# Designing a minibinder for a Bacteroidota glyoxalase-family protein

The target is a glyoxalase/bleomycin resistance protein/dioxygenase from Bacteroidota.

Target sequence: MDYLEAFSGFSVGDLNLARKFYKENLGLDVRNNSMGFLELHISGNRPVIVYPKSDHQPASFTIYNFVVADIEQTVGDLTRQGVTFEQYKGAIATDTQGISRSKHGPAIAWFKDPSGNILSIIQSHTS

Starting binder: SELIDEYRSKVNEAIYESKLDNGAILEEENGDPYLIVDKNMDDKVFEKLEKLMDELVEKLEAQQ

The predicted pose of the binder on its target:
Amino acid sequence: MDYLEAFSGFSVGDLNLARKFYKENLGLDVRNNSMGFLELHISGNRPVIVYPKSDHQPASFTIYNFVVADIEQTVGDLTRQGVTFEQYKGAIATDTQGISRSKHGPAIAWFKDPSGNILSIIQSHTS
Amino acid sequence: SELIDEYRSKVNEAIYESKLDNGAILEEENGDPYLIVDKNMDDKVFEKLEKLMDELVEKLEAQQ
Repeated sequence: MDYLEAFSGFSVGDLNLARKFYKENLGLDVRNNSMGFLELHISGNRPVIVYPKSDHQPASFTIYNFVVADIEQTVGDLTRQGVTFEQYKGAIATDTQGISRSKHGPAIAWFKDPSGNILSIIQSHTS
Repeated sequence: SELIDEYRSKVNEAIYESKLDNGAILEEENGDPYLIVDKNMDDKVFEKLEKLMDELVEKLEAQQ
């Protein structure tokens, strides 16, 4: 397969709510494109396309992951910005901030966008 | 390392044999293995993966 570029995308149920969430709550560089979809401009990546889908159904798995230098700082900042982090029990049990820690892996925290899409914050393994 | 590759196969096999919608990857950085799991990880499968990781770490320490 020959190709010039590649990019990814996902759907949301309400594009205006998504724009607000990704721009204001997450602080991302969010732009509209010529087709009326959103572009999430993420450093080192082709823009992620966010498009409206009237019958949107969120996946049961994480669709996008952000690797960060300090998960406690990032989760704390995002919580103050209005993000609600998921609380889990069992294998991936979380603390009161929503951070799951394991013996053999990075700390991870999960949250949802307004359409129920699941995203995560992952502590960088390089330190 | 050859040992990490062996255990990566064991982790992948455990996930496949579970027939569950699990997500996990055994990764490595500078010879240090680590396990990334998704939120849909089954408790029993996770327990098995943790045991595999305990074994791997023990064997790697014995190689030092």

All structures here are models, and every effect on binding is a prediction drawn from them rather than a measurement.

## The binder's strands, loops and second helix

What does Y34F+V37K+D38M, in the binder's second strand and the following loop, do to the starting design?

The variant comes out far behind in the prediction and cannot be placed reliably on the target. In the start, Tyr34 rests against the target's His125, Val37 grazes its Ile92, Ile108 and Trp110, and Asp38 hydrogen-bonds to its Thr62, including the backbone. Methionine is ill suited to those bonds, and lysine brings charge near a hydrophobic patch. Either could matter, as could the lost tyrosine hydroxyl.

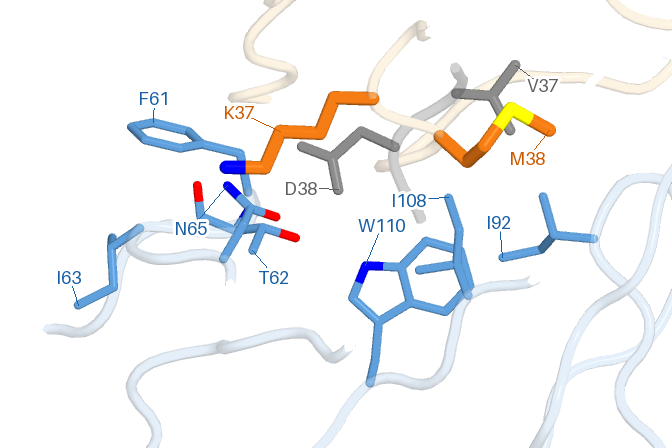
D38M and V37K overlaid on the earlier pose near target Thr62, Ile92, Ile108 and Trp110, with old side chains gray, new ones orange and target residues blue. In every panel, a dashed line is a polar contact in that particular model; the text goes by what most predictions agree on, which may be fewer bonds.

How does D38N+F46Y+V57K, spanning that loop and the second helix, compare?

It is a much poorer predicted binder, with an uncertain pose. Asparagine keeps the shape of Asp38 but loses the charge that may strengthen its bonds to target Thr62. Phe46, which lies against target Ala91, gains a hydroxyl, and Val57, at the edge of target His104, becomes long and charged. Their effects cannot be separated.

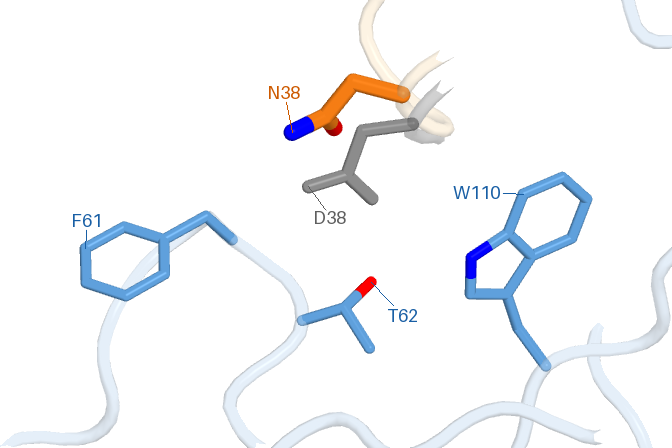
D38N beside target Phe61, Thr62 and Trp110.

What about N22T, in the loop before the binder's first strand?

This variant comes out ahead in the prediction and becomes the baseline, the design that receives further changes. Neither residue contacts the target consistently, and the binder's Lys39 even loses a hydrogen bond to the backbone of target Ser60. The contacts do not explain the gain.

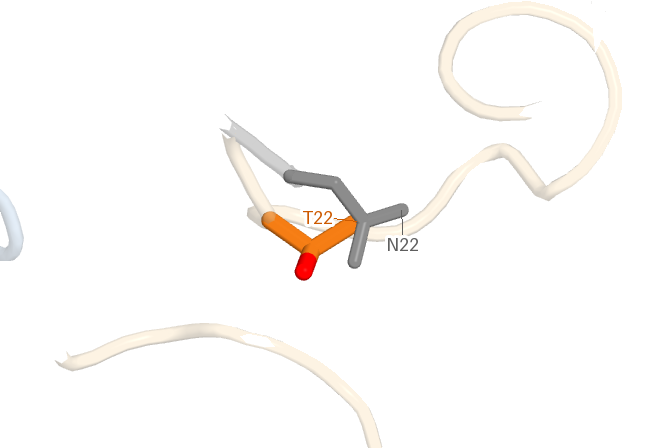
N22T, with no target residue close enough to draw.

Does L20K, in the same loop, make a difference?

The prediction hardly moves, so the baseline keeps Leu20. Neither side chain holds a contact with the target, which may be why the added charge is tolerated.

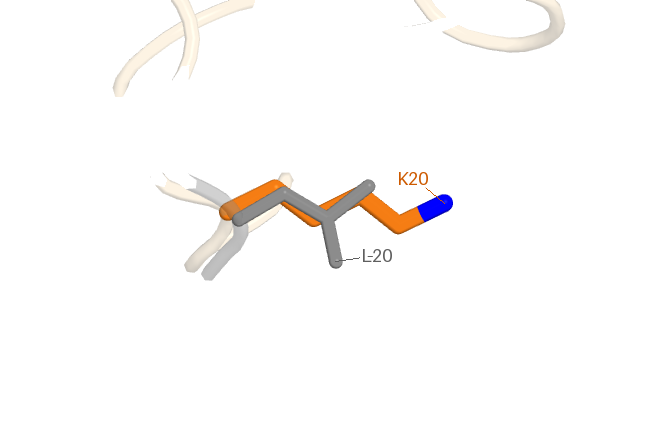
L20K, with no target residue within drawing range.

## Opposite the target's His125

What follows from Y34L, in the binder's second strand?

It is predicted to destabilize the complex severely, and no dependable pose emerges. Tyr34 offers a broad, flat ring to target His125, which the shorter, branched leucine probably cannot match. The hydroxyl goes too, so the ring's own contribution remains uncertain.

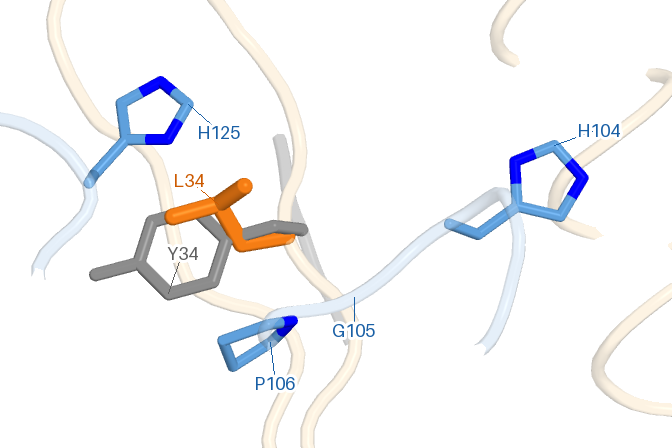
Y34L near target His104, Pro106 and His125.

And E29P, in the first strand?

The result is a far poorer predicted binder whose placement is unclear. Glu29 also lies against target His125. Proline removes that long side chain, restricts the backbone and lacks the amide hydrogen used in strand pairing, so it may disturb both the contact and the binder's fold.

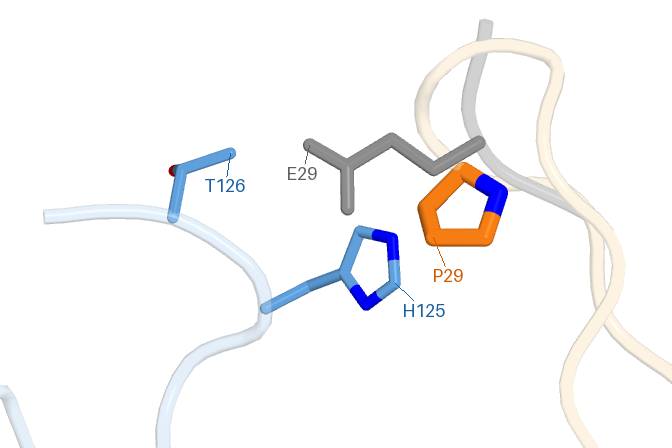
E29P overlaid on the earlier pose, beside target His125 and Thr126.

## Along the target's Ala91 and His104 loops

How does the binder's second helix respond to D54L?

The variant falls far behind in the prediction, without a trustworthy pose. Asp54 forms a salt bridge with target Lys103 and a hydrogen bond with target His104. Leucine's side chain can make neither, which probably accounts for the loss.

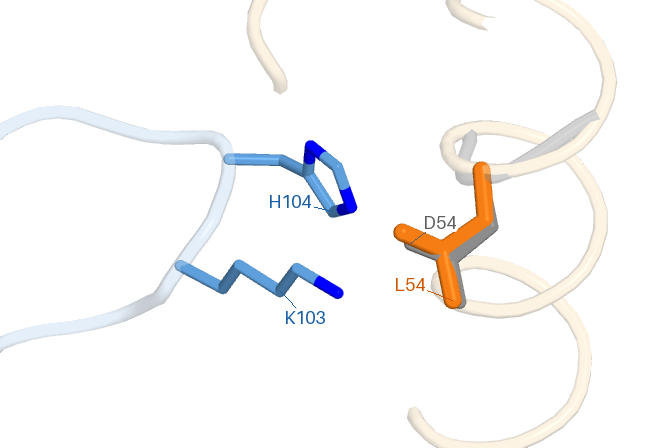
D54L overlaid on the earlier pose, facing target Lys103 and His104.

What is the effect of F46L, earlier in that helix?

It is predicted to destabilize the complex greatly. Leu46 still meets target Ala91, as Phe46 did, and the binder's Asp43 adds packing there, so these contacts do not explain the drop. The larger ring may fill the space better or support the binder's own core.

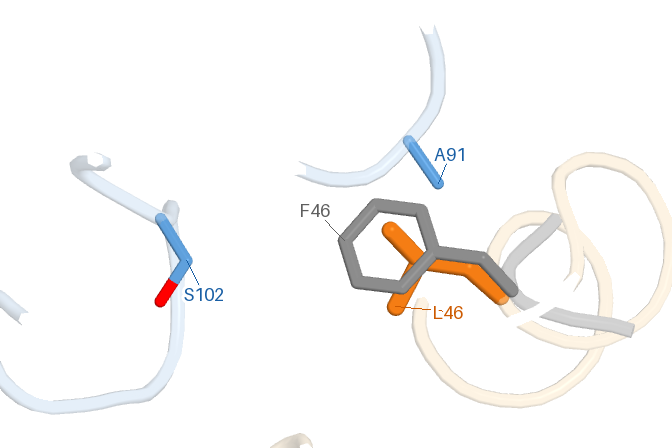
F46L next to target Ala91 and Ser102.

Where does Y34R+D43I+D54Q, across the second strand and second helix, land?

Far behind in the prediction, with its position on the target unresolved. Arginine replaces the ring against target His125. Isoleucine replaces Asp43, which sits against target Gly90 and hydrogen-bonds to the Ala91 backbone. Glutamine can hydrogen-bond but cannot keep Asp54's salt bridge to target Lys103. Any of these could contribute.

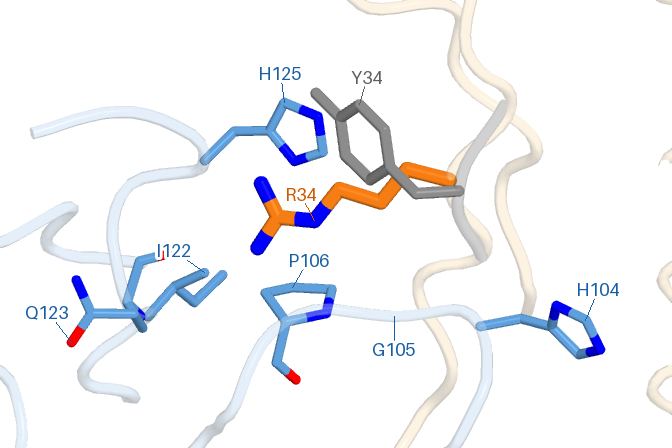
Y34R overlaid on the earlier pose, near target Pro106, Ile122 and His125.

## The patch around the target's Trp110

What happens with S9D+K39F+K59R, which alters both binder helices and the loop after the second strand?

This is a better predicted binder, and all three changes join N22T in the baseline. Lys39 lay against the target's Tyr88, Trp110 and Ile118; Phe39 keeps these partners and adds Ser60 and Phe61. Nearby, the binder's Asp38 gains packing against target Thr62, and its Asn40 hydrogen-bonds to the target's Ser60 backbone.

An uncharged ring suits this largely aromatic patch, and positions 9 and 59 make no lasting target contact before or after. K39F is therefore the likeliest contributor, although it is not tested alone.

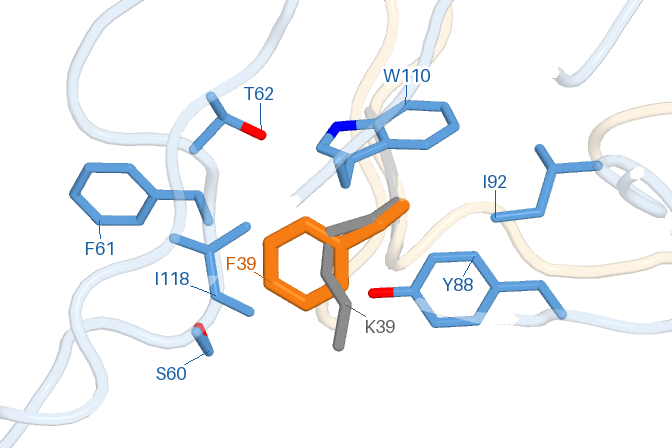
K39F among target Ser60, Phe61, Tyr88, Trp110 and Ile118.

How does A24G+F39M+E50Q, in the first strand, that loop and the second helix, fare?

It draws level in the prediction, and the baseline stands. Met39 retains the target's Tyr88, Trp110 and Ile118 but gives up Ser60 and Phe61. Position 24 has no regular target partner, and Gln50, like Glu50, only brushes target Lys103 and His104. Unless the changes offset one another, hydrophobic character may matter more at position 39 than the ring itself.

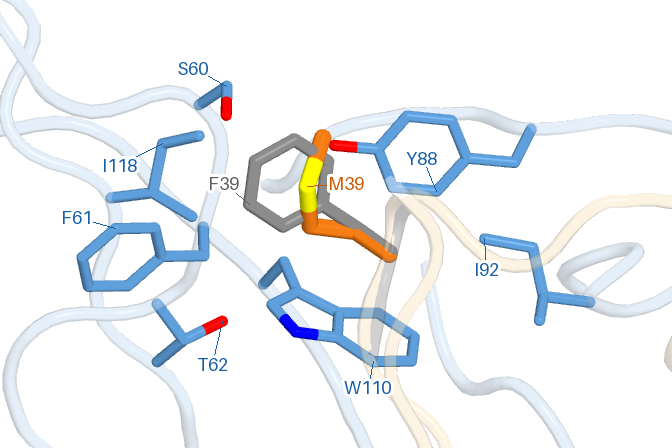
F39M with target Phe61, Tyr88, Trp110 and Ile118 around it.

## The His104 loop and the binder's periphery

What does F46L+E50L+M53I do along the second helix?

The variant is a much poorer predicted binder. Leu50 now packs against target His104, which Glu50 only skimmed, and Ile53 keeps Met53's contact with it. Leu46 remains on target Ala91, where the binder's Asp43 again adds packing. F46L alone caused a large drop in an earlier baseline and may suffice here, leaving the other two changes hard to judge.

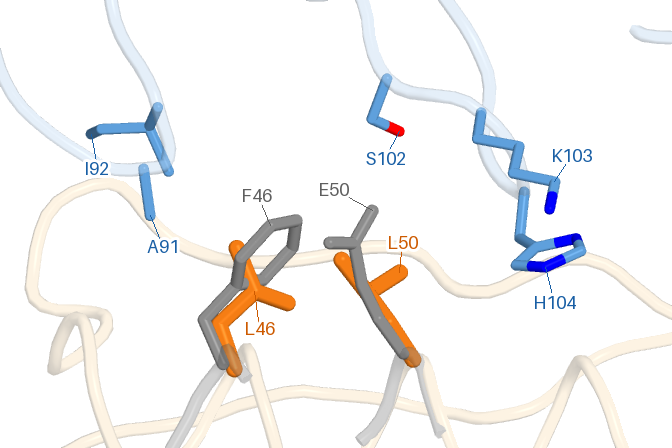
F46L and E50L near target Ala91, Lys103 and His104.

Does reversing a charge in the first helix with E13K matter?

Predicted binding is essentially unchanged, and Glu13 stays. Neither residue engages the target steadily, so the charge probably has little influence on the interface.

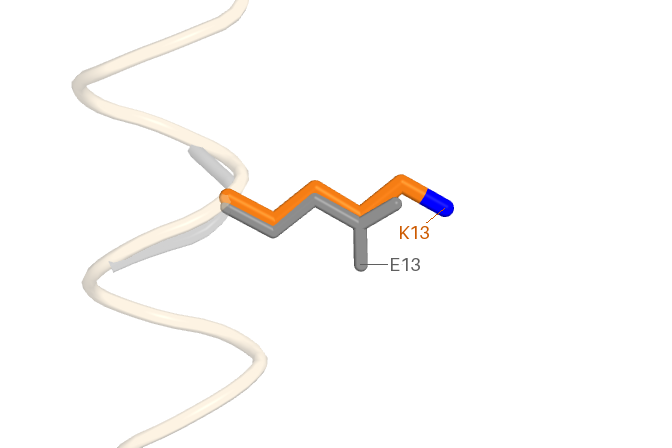
E13K, with no target residue near enough to show.

What comes of L35F+I36F+M41L, in the second strand and the following loop?

The combination is predicted to destabilize the complex markedly. Phe35 keeps Leu35's backbone-to-backbone hydrogen bond with target His104 and adds packing against it. However, Phe36 meets target Ile122 instead of Ile36's partner, Pro106, and Leu41 loses Met41's contact with target Ile92. The lost contacts or the bulk of two rings could be responsible; no change is isolated.

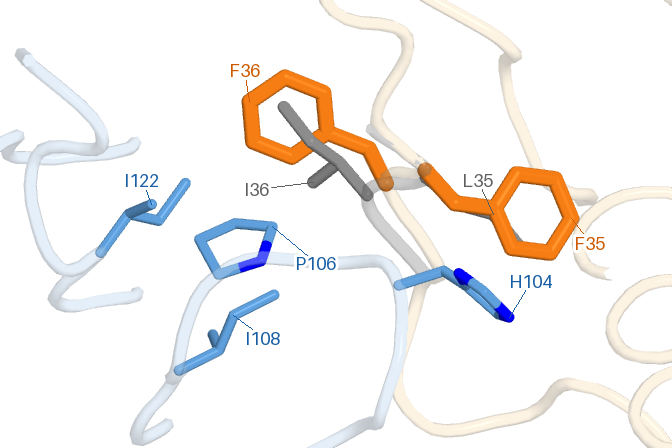
L35F and I36F near target His104, Pro106, Ile108 and Ile122.

What about K19G, in the loop after the first helix?

It comes out about even in the prediction and is not carried forward. Position 19 has no persistent target contact with either residue, and the loop seems to tolerate glycine's flexibility.

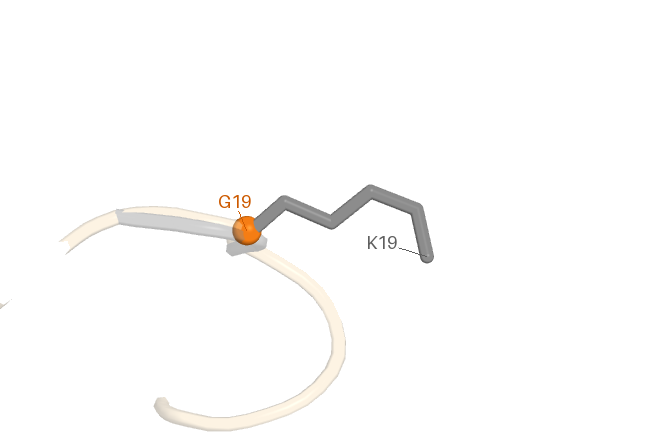
K19G, with no target residue in drawing range.

How does A24G, in the first strand, behave on its own?

It is neither a better nor a poorer predicted binder, so Ala24 remains. Neither residue has a stable target contact. The binder's Leu35 picks up packing against target His104, without evident benefit.

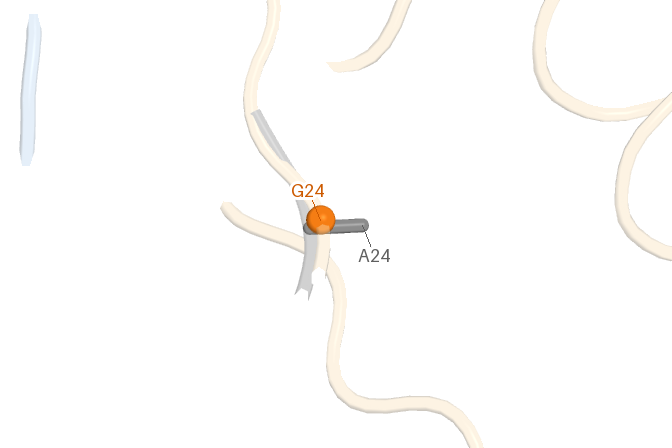
A24G, with no target residue close enough to show.

And K44E, in the second helix?

The complex is predicted to be about as stable as before, and Lys44 is kept. Although next to the binder's contacting Asp43, this position holds no target contact with either charge, which probably explains the tolerance.

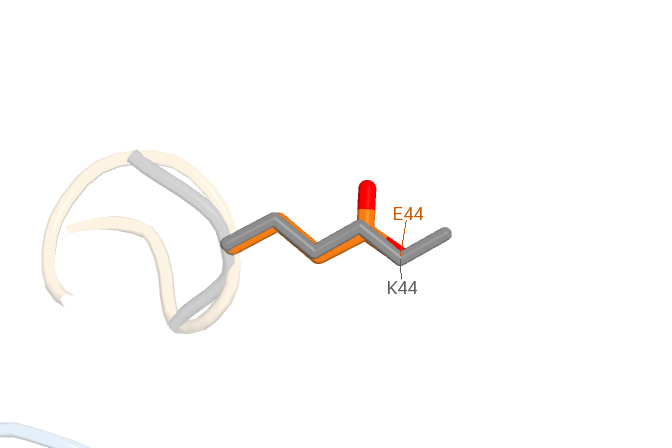
K44E, with no target residue near enough to draw.

## The whole interface

The best design carries S9D+N22T+K39F+K59R. It is a far better predicted binder than the start, and its interface is modelled with confidence.

Final binder: SELIDEYRDKVNEAIYESKLDTGAILEEENGDPYLIVDFNMDDKVFEKLEKLMDELVERLEAQQ

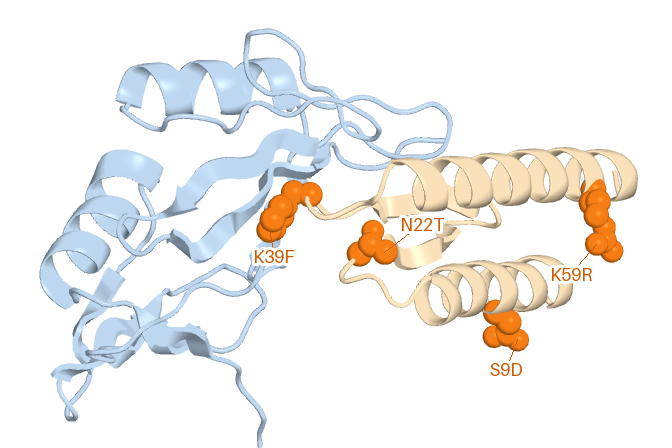
The final complex, with the target pale blue, the binder pale orange and the side chains that differ from the start as orange spheres.

What does this target want from a binder?

The predictions favor a large hydrophobic side chain at binder position 39, against the target's Tyr88, Trp110 and Ile118. Phenylalanine reaches furthest across the patch, though a variant with methionine does about as well. Single changes also support keeping Phe46 at target Ala91, Tyr34 and Glu29 at target His125, and the acidic Asp54 at target Lys103 and His104.

Other features recur in the favored models but are not tested individually. The binder's Asp21 and Asn40 hydrogen-bond to target Ser60, Asp38 to Thr62, Asp43 to Ala91, and the Leu35 backbone to His104. The binder's hydrophobic Ile36, Met41 and Met53 cover target Pro106, Ile92 and His104, respectively. Thr22 is preferred to asparagine for reasons the contacts leave open.

The predictions argue against leucine at binder positions 34, 46 and 54, proline at 29 and, more tentatively, replacing Asp38 or putting rings at both 35 and 36. The changes tried at 13, 19, 20, 24 and 44, away from the contacts, leave predicted binding much the same.